Fitting a helical minibinder to a YugN-like protein

A binder for this site on the YugN-like family protein from Paenibacillus faces a mixed surface. Aromatic and aliphatic side chains lie among charged ones, across strands and loops. Covering nonpolar groups is generally favorable, while taking water away from a charge is costly unless the charge finds a partner.

The target sequence is: MILENTGLNGLKSDLSYLDESAEKVGFIRWQWEYYRATYDYKIESNDNEYFLRINTRAIEGKLERPDTVLEVEAVYIGRATFPHGLEYESEIPAFVQKTANLKLTELKQLLEA

The starting minibinder, 63 residues long, is: QYDFYERRNFLYNIAENLHKYGGLSDEEFEAFIKELDQAETEADLFEIAEELSFYYIYWKQAQ

Backbone model:
């Protein structure tokens, strides 16, 4: 489920500030290459796990310096199918959507302070 | 941009570090190494990265 109109798409921050802000909210950064990272928040609902995921890219250079500027590319929710990854065919429960929106609002407020 | 081998090496290093700190069992680590050894495309690496991300995130949350 792609989340549009969050106010986060296109937002820029340096790596150190985004990491600090994201950690305060409870996101975990995942990076497996030099130019992109995701920030993930796990939401449990019944017997399922969902990830609120924020895709970012370095707008210049490698994503390895505290002052590297990242841009938010996309925000979405997938259902965890451990260990295979996220799937996007299932409907997202209302509780998961509400929790995701609260966390995104918290993060946006920190990034805009 | 960087090539397939740099991305695969990035994933090898993540798997090795995660195993070192208790985020992968010996069996899980060996399975990831086998998948990485057999990977041929960027799509293969992305799929392995998605799998590895769960082990990392769950381990990180348990700290």
């Amino acid at each position: 489920m792609i989340l549009e109109n969050t106010g986060l798409n296109g937002l820029k921050s340096d790596l150190s500030y985004l990491d600090e802000s994201a950690e305060k909210v409870g996101f975990i950064r995942w990076q497996w290459e030099y130019y992109r990272a995701t920030y993930d928040y796990k939401i449990e609902s019944n017997d399922n796990e969902y990830f609120l995921r924020i895709n970012t890219r370095a707008i210049e250079g490698k994503l390895e310096r505290p002052d590297t500027v990242l841009e938010v590319e996309a925000v979405y929710i997938g259902r965890a199918t451990f260990p295979h990854g996220l799937e996007y065919e299932s409907e997202i429960p209302a509780f998961v959507q509400k929790t995701a929106n609260l966390k995104l609002t918290e993060l946006k407020q920190l990034l805009e302070a | 941009q960087y090539d397939f081998y740099e991305r695969r090496n990035f994933l090898y290093n993540i798997a090795e570090n995660l195993h070192k700190y208790g985020g992968l069992s010996d069996e899980e680590f060996e399975a990831f190494i086998k998948e990485l050894d057999q990977a041929e495309t960027e799509a293969d690496l992305f799929e392995i990265a998605e799998e590895l991300s769960f082990y990392y995130i769950y381990w990180k949350q348990a700290q």

All structures here are computer models, and all effects on binding are predicted from them rather than measured.

The binder's first helix lies against target residues Trp30 to Tyr34. Its third helix also meets target Trp30 and Trp32, then extends over target Ile28, Phe51 and the loop carrying Phe82 and Pro83. Each mutant makes replacements in the parent, the best binder design so far.

Changing phenylalanine 54 to methionine raises predicted affinity. This third-helix residue keeps its contacts with target Phe82, Pro83, Gly85 and Leu86 but gives up Phe51 and Ala80, while binder Tyr58 gains packing against target Glu49. A flexible chain may settle beside the loop more easily than a rigid ring. This mutant becomes the parent.

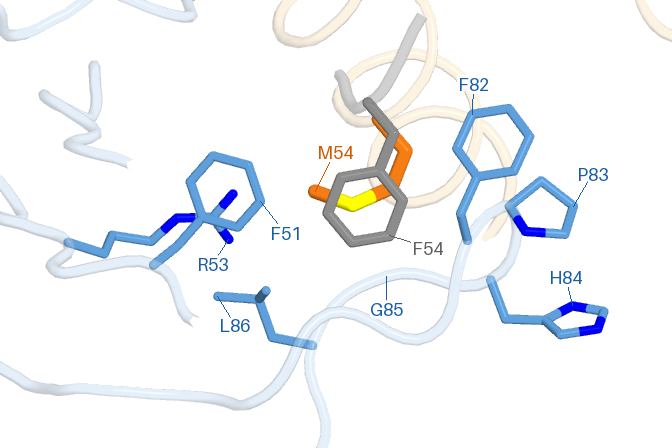
Phenylalanine 54 (gray) to methionine (orange), with target residues including Phe51, Phe82, Pro83 and Leu86 in blue. In every panel, a dashed line is a polar contact in that particular model; some don't hold up in repeat predictions, and the text doesn't count them.

With glutamate 50 to glutamine and tyrosine 58 to glutamate, the mutant is expected to be a much weaker binder. Position 50 loses its salt bridge to target Arg53. Binder Tyr58 lies against target Lys42, Glu49, Phe51 and Phe82 and hydrogen-bonds to Glu49; glutamate loses all this and brings two negative charges together. Either replacement could be costly, and neither is kept.

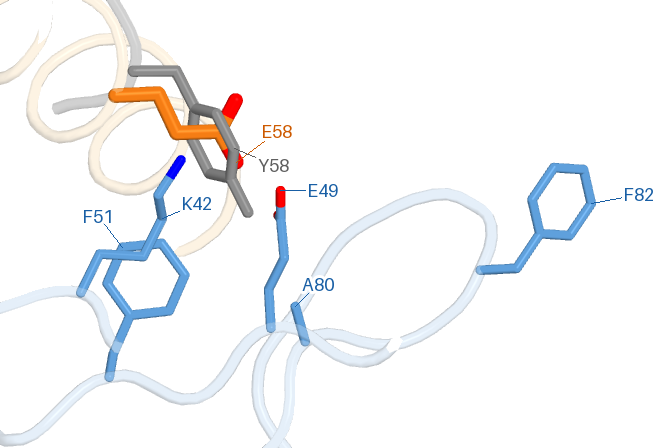
Tyrosine 58 to glutamate, beside target Lys42, Glu49, Phe51 and Phe82.

Phenylalanine 10 to methionine, in the first helix, leaves predicted affinity about the same. Methionine still covers target Trp32, Glu33 and Tyr34, though not Gln31, so a large nonpolar chain seems able to stand in for the ring. The parent keeps Phe10.

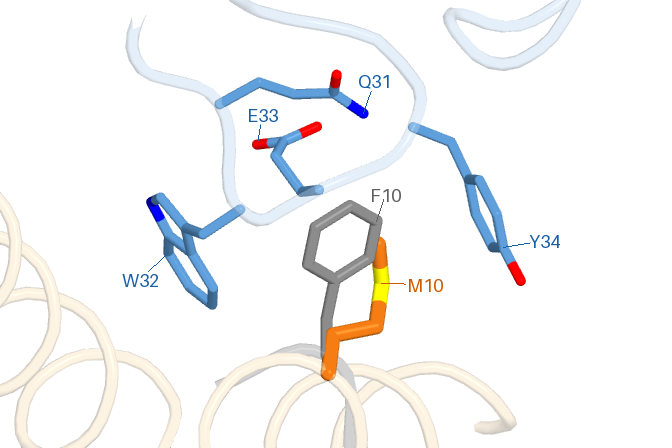
Phenylalanine 10 to methionine, beside target Gln31, Trp32, Glu33 and Tyr34.

Pairing isoleucine 14 to methionine with leucine 45 to tryptophan lowers predicted affinity sharply. In the parent, Ile14 touches target Trp30 and Trp32, and Leu45 touches Trp32. Both positions lose this packing, and binder Arg7 and Leu52 also lose their tryptophan contacts. The new shapes may disturb how the two helices enclose these rings, though the effects cannot be separated. The parent stands.

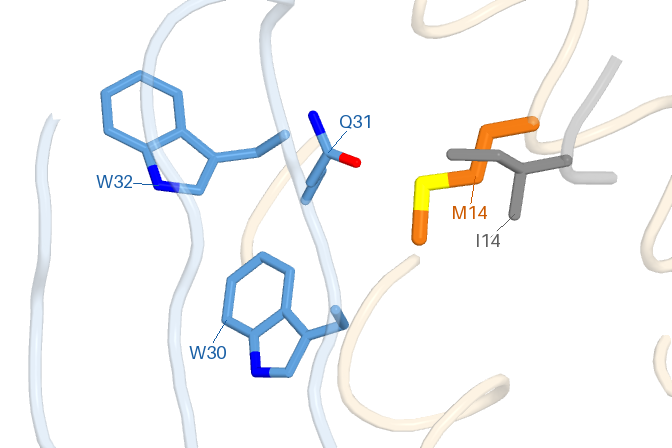
Isoleucine 14 to methionine, near target Trp30, Gln31 and Trp32.

Glutamine 61 to leucine is expected to give a stronger binder. Near the end of the third helix, glutamine touches target Ile28 and Lys42 and hydrogen-bonds to the lysine. Leucine forfeits that bond, keeps both neighbors and also reaches target Phe51. The added nonpolar packing probably outweighs a hydrogen bond that water could also supply. Leu61 joins Met54 in the parent.

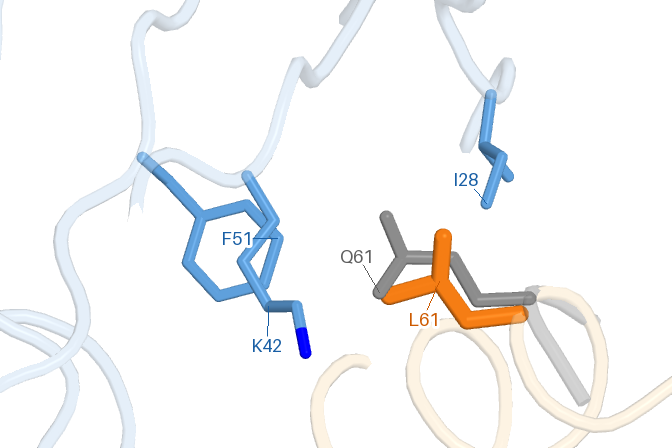
Glutamine 61 to leucine, with target Ile28, Lys42 and Phe51.

After arginine 7 to glycine, predicted affinity is essentially unchanged. Arginine rests on target Trp32 and Glu33 and forms a salt bridge with the latter, whereas glycine only grazes Trp32. Those interactions apparently add little on balance, as is common for exposed ion pairs. Glycine is not adopted.

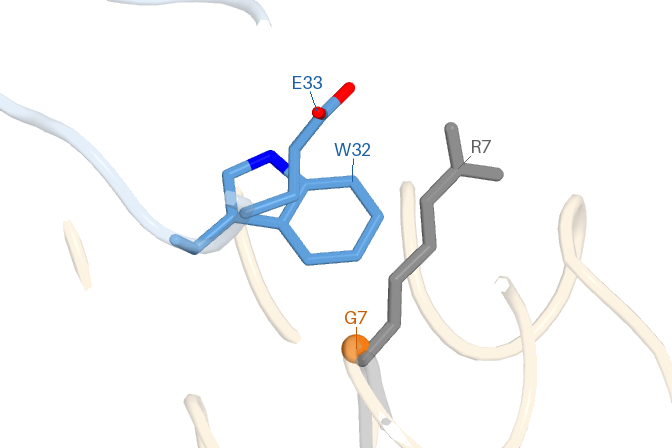
Arginine 7 to glycine, beside target Trp32 and Glu33.

Phenylalanine 10 to histidine together with tyrosine 58 to arginine gives lower predicted affinity. Histidine hydrogen-bonds to target Tyr34 and packs against it, but leaves Gln31, Trp32 and Glu33. Arginine retains only target Phe82 and forms no salt bridge with nearby Glu49. Lost packing at either position could explain the result, and both replacements are dropped.

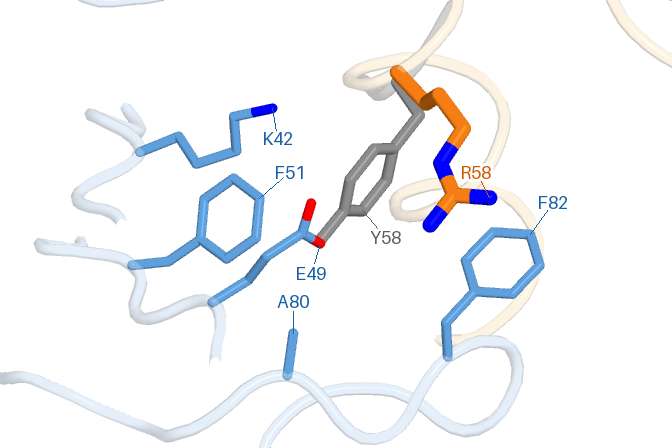
Tyrosine 58 to arginine, among target Lys42, Glu49, Phe51 and Phe82.

Changing tyrosine 56 to isoleucine is expected to make a far weaker binder. Tyrosine lies against target Trp30, which isoleucine hardly reaches. Binder Ile14, Leu45 and Leu52 also lose tryptophan contacts, while binder Ile57 gains one and Lys60 gains a hydrogen bond to the backbone of target Arg29. This rearrangement suggests that the ring supports the packing around it. Tyr56 stays.

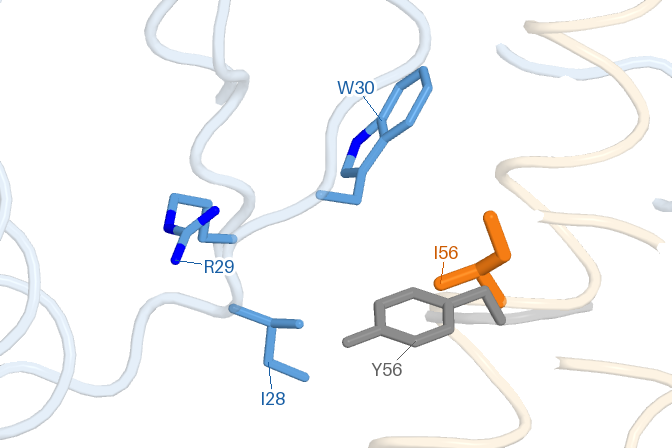
Tyrosine 56 to isoleucine, near target Ile28, Arg29 and Trp30.

Phenylalanine 46 to tyrosine makes no clear difference to predicted affinity. Either ring only brushes target Trp32, so the added hydroxyl seems to have little to engage. The parent is retained.

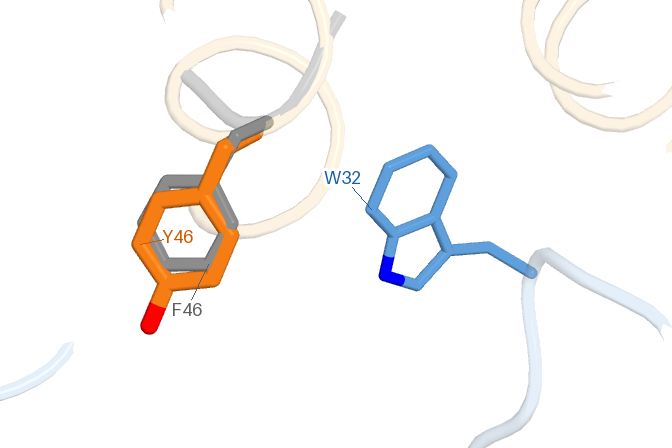
Phenylalanine 46 to tyrosine, beside target Trp32.

For glutamate 51 to glutamine, predicted affinity holds level. Both side chains rest against target His84, which suggests that this contact does not need a negative charge. The binder keeps Glu51.

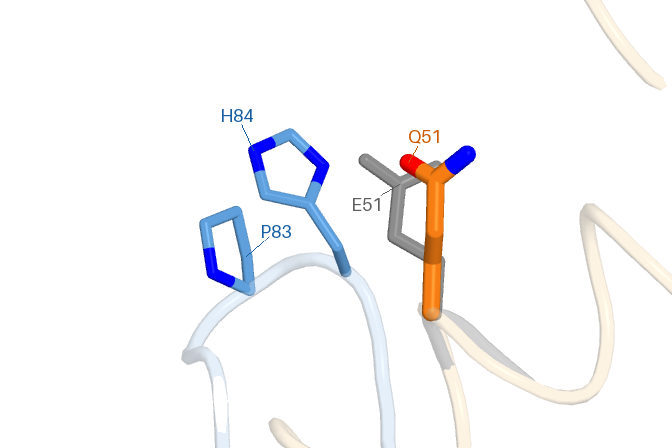
Glutamate 51 to glutamine, with target Pro83 and His84.

Leucine 61 to valine is expected to weaken binding. The shorter valine keeps target Ile28 but loses Lys42 and Phe51. Nonpolar character alone appears insufficient here without the length to span the patch, and Leu61 remains.

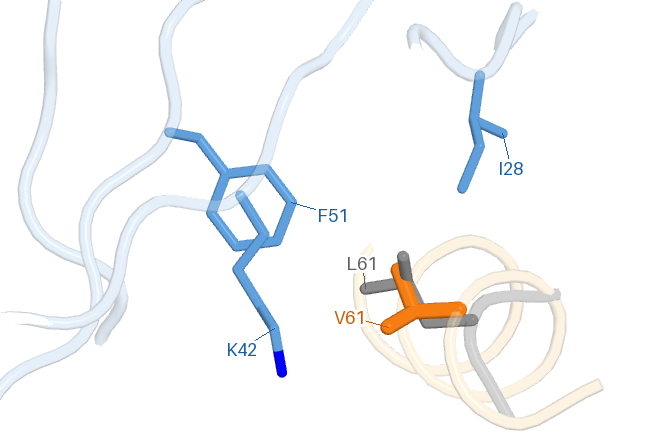
Leucine 61 to valine, near target Ile28, Lys42 and Phe51.

With glutamate 6 to asparagine, the mutant is predicted to bind about as well as the parent. Glutamate touches target Tyr34 and forms a salt bridge with target Lys62, while asparagine makes no lasting contact. This first-helix ion pair also looks dispensable, but the replacement is not carried forward.

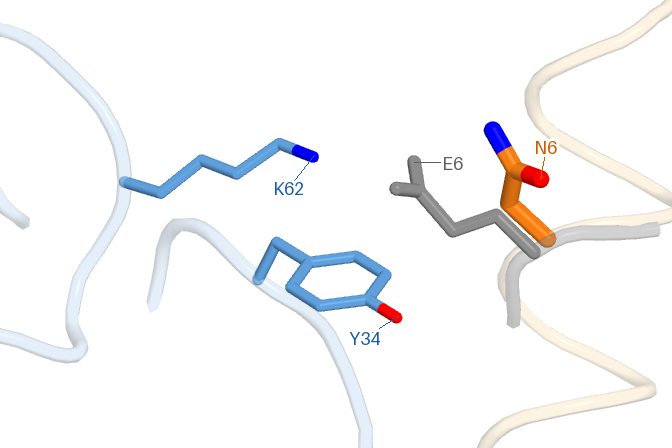
Glutamate 6 to asparagine, beside target Tyr34 and Lys62.

Tyrosine 56 to phenylalanine leaves predicted affinity much as it is. Both rings lie against target Trp30. Set beside the isoleucine mutant, this implies that the ring matters and the hydroxyl adds little. The parent keeps tyrosine.

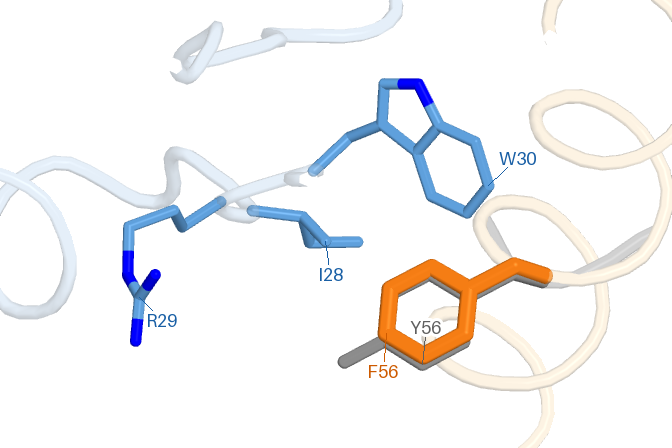
Tyrosine 56 to phenylalanine, with target Ile28, Arg29 and Trp30.

On changing tyrosine 58 to isoleucine, predicted affinity falls. Isoleucine holds on to target Phe82 but loses Lys42, Phe51 and Glu49, including the hydrogen bond, and binder Leu61 slips off target Phe51. This single replacement isolates the value of Tyr58, which probably comes from combining a broad ring with a polar tip. Tyrosine stays.

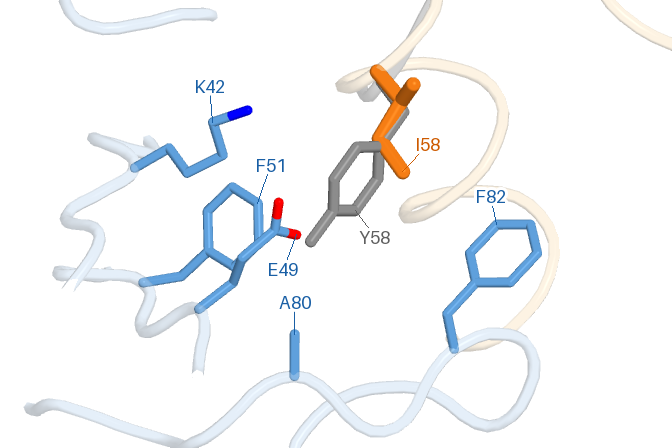
Tyrosine 58 to isoleucine, among target Lys42, Glu49, Phe51 and Phe82.

The mutant combining aspartate 3 to serine and serine 53 to arginine is expected to be a weaker binder. Position 3 has no persistent target contact in either form. At position 53, arginine keeps serine's contact with target Trp30 but presses against the target's own Arg53. Charge repulsion is a plausible cause, although the pair does not isolate it. Neither replacement is kept.

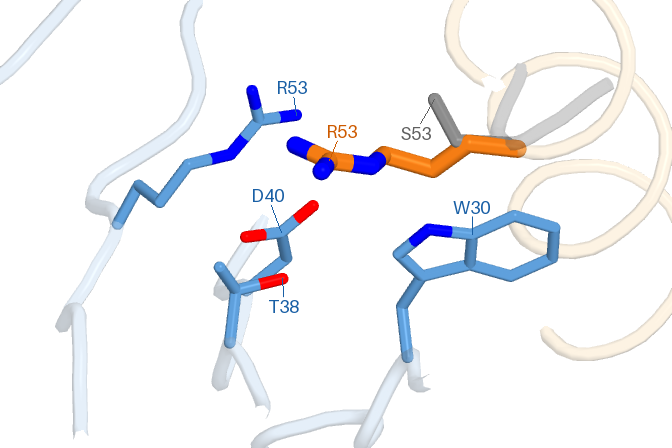
Serine 53 to arginine, facing target Trp30, Thr38, Asp40 and Arg53.

Phenylalanine 10 to aspartate lowers predicted affinity. Where the ring covers target Gln31 through Tyr34, aspartate merely skims Trp32 and Tyr34. Since methionine is tolerated, the likely need is nonpolar bulk, which a short, charged group cannot provide. Phe10 remains.

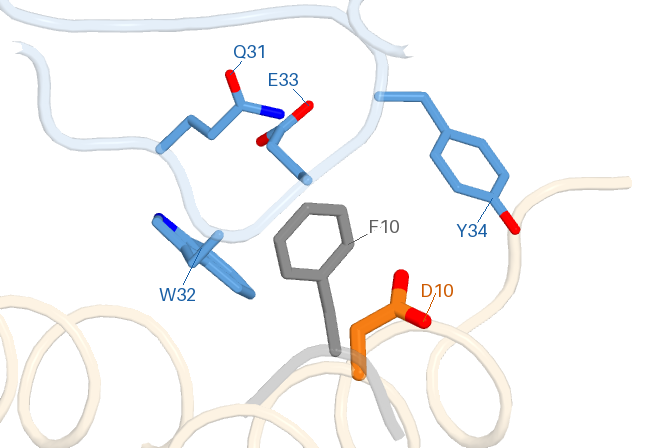
Phenylalanine 10 to aspartate, beside target Gln31, Trp32, Glu33 and Tyr34.

Arginine 7 to lysine with isoleucine 57 to leucine is expected to make a stronger binder. Lysine preserves the packing on target Trp32 and Glu33 and the salt bridge to Glu33. Leucine, like isoleucine, meets target Ile28, Asp40 and Phe51. The unchanged contacts do not explain the gain, and neither replacement can be credited alone. Both enter the parent.

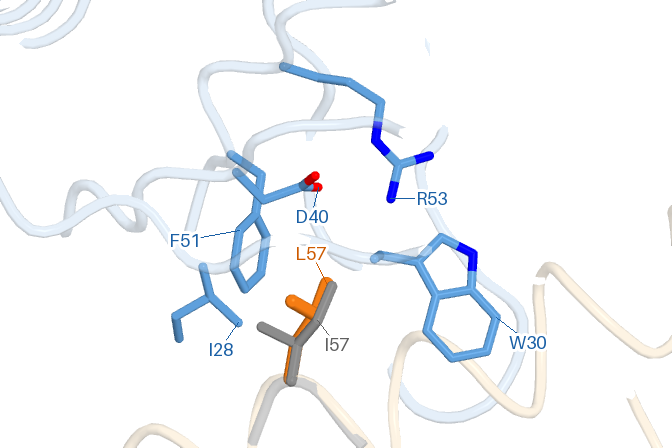
Isoleucine 57 to leucine, near target Ile28, Trp30, Asp40 and Phe51.

With serine 53 to tryptophan, predicted affinity is much lower. Beyond serine's contact with target Trp30, tryptophan reaches Thr38, Asp40 and Arg53 and hydrogen-bonds to Asp40. However, binder Glu6 loses its salt bridge and binder Tyr58 loses target Lys42. Despite its added contacts, the large ring may crowd the interface and shield charged groups from water. Serine stays.

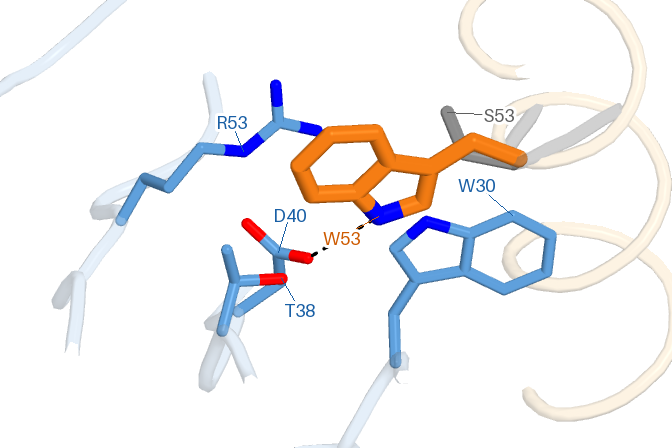
Serine 53 to tryptophan, facing target Trp30, Thr38, Asp40 and Arg53.

Serine 53 to glycine has little effect on predicted affinity. Glycine makes only glancing contact with target Trp30, so serine's packing there seems less important than its small size. The parent is unchanged.

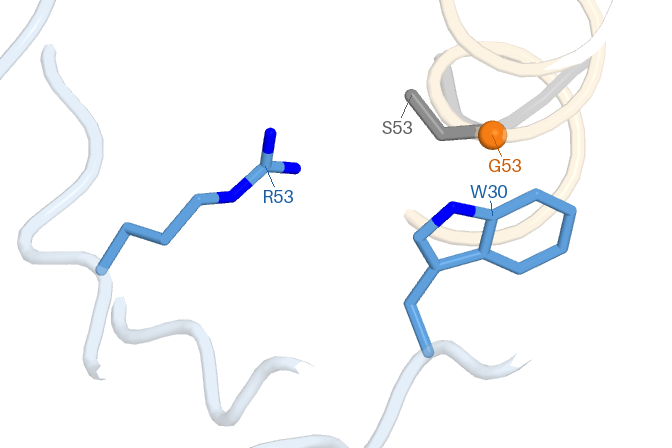
Serine 53 to glycine, with target Trp30 and Arg53.

The best design overall carries arginine 7 to lysine, phenylalanine 54 to methionine, isoleucine 57 to leucine and glutamine 61 to leucine. Its interface is modelled with confidence, and it is expected to be a far stronger binder than the starting design.

Its sequence is: QYDFYEKRNFLYNIAENLHKYGGLSDEEFEAFIKELDQAETEADLFEIAEELSMYYLYWKLAQ

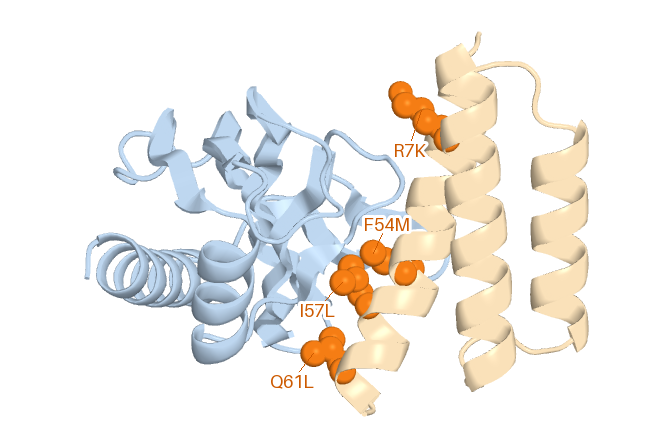
The final complex, with the target pale blue, the binder pale orange and side chains that differ from the start as orange spheres.

The predictions favor a binder that surrounds target Trp30 and Trp32 with well-fitted nonpolar groups: phenylalanine or methionine at position 10, an aromatic ring at 56, and probably Ile14 and Leu45, which are tested only together. Along the third helix, they favor methionine at 54 against the target's Phe82 loop, tyrosine at 58 reaching target Glu49, and leucine at 61 spanning target Ile28 and Phe51. Binder Leu57 is favored in combination with Lys7, and position 53 does best when small.

The charges at binder positions 6, 7 and 51 can each be removed with little predicted cost. The changes to avoid are those that shorten the main packing side chains, put bulk at position 53, or place a like charge beside target Glu49 or Arg53.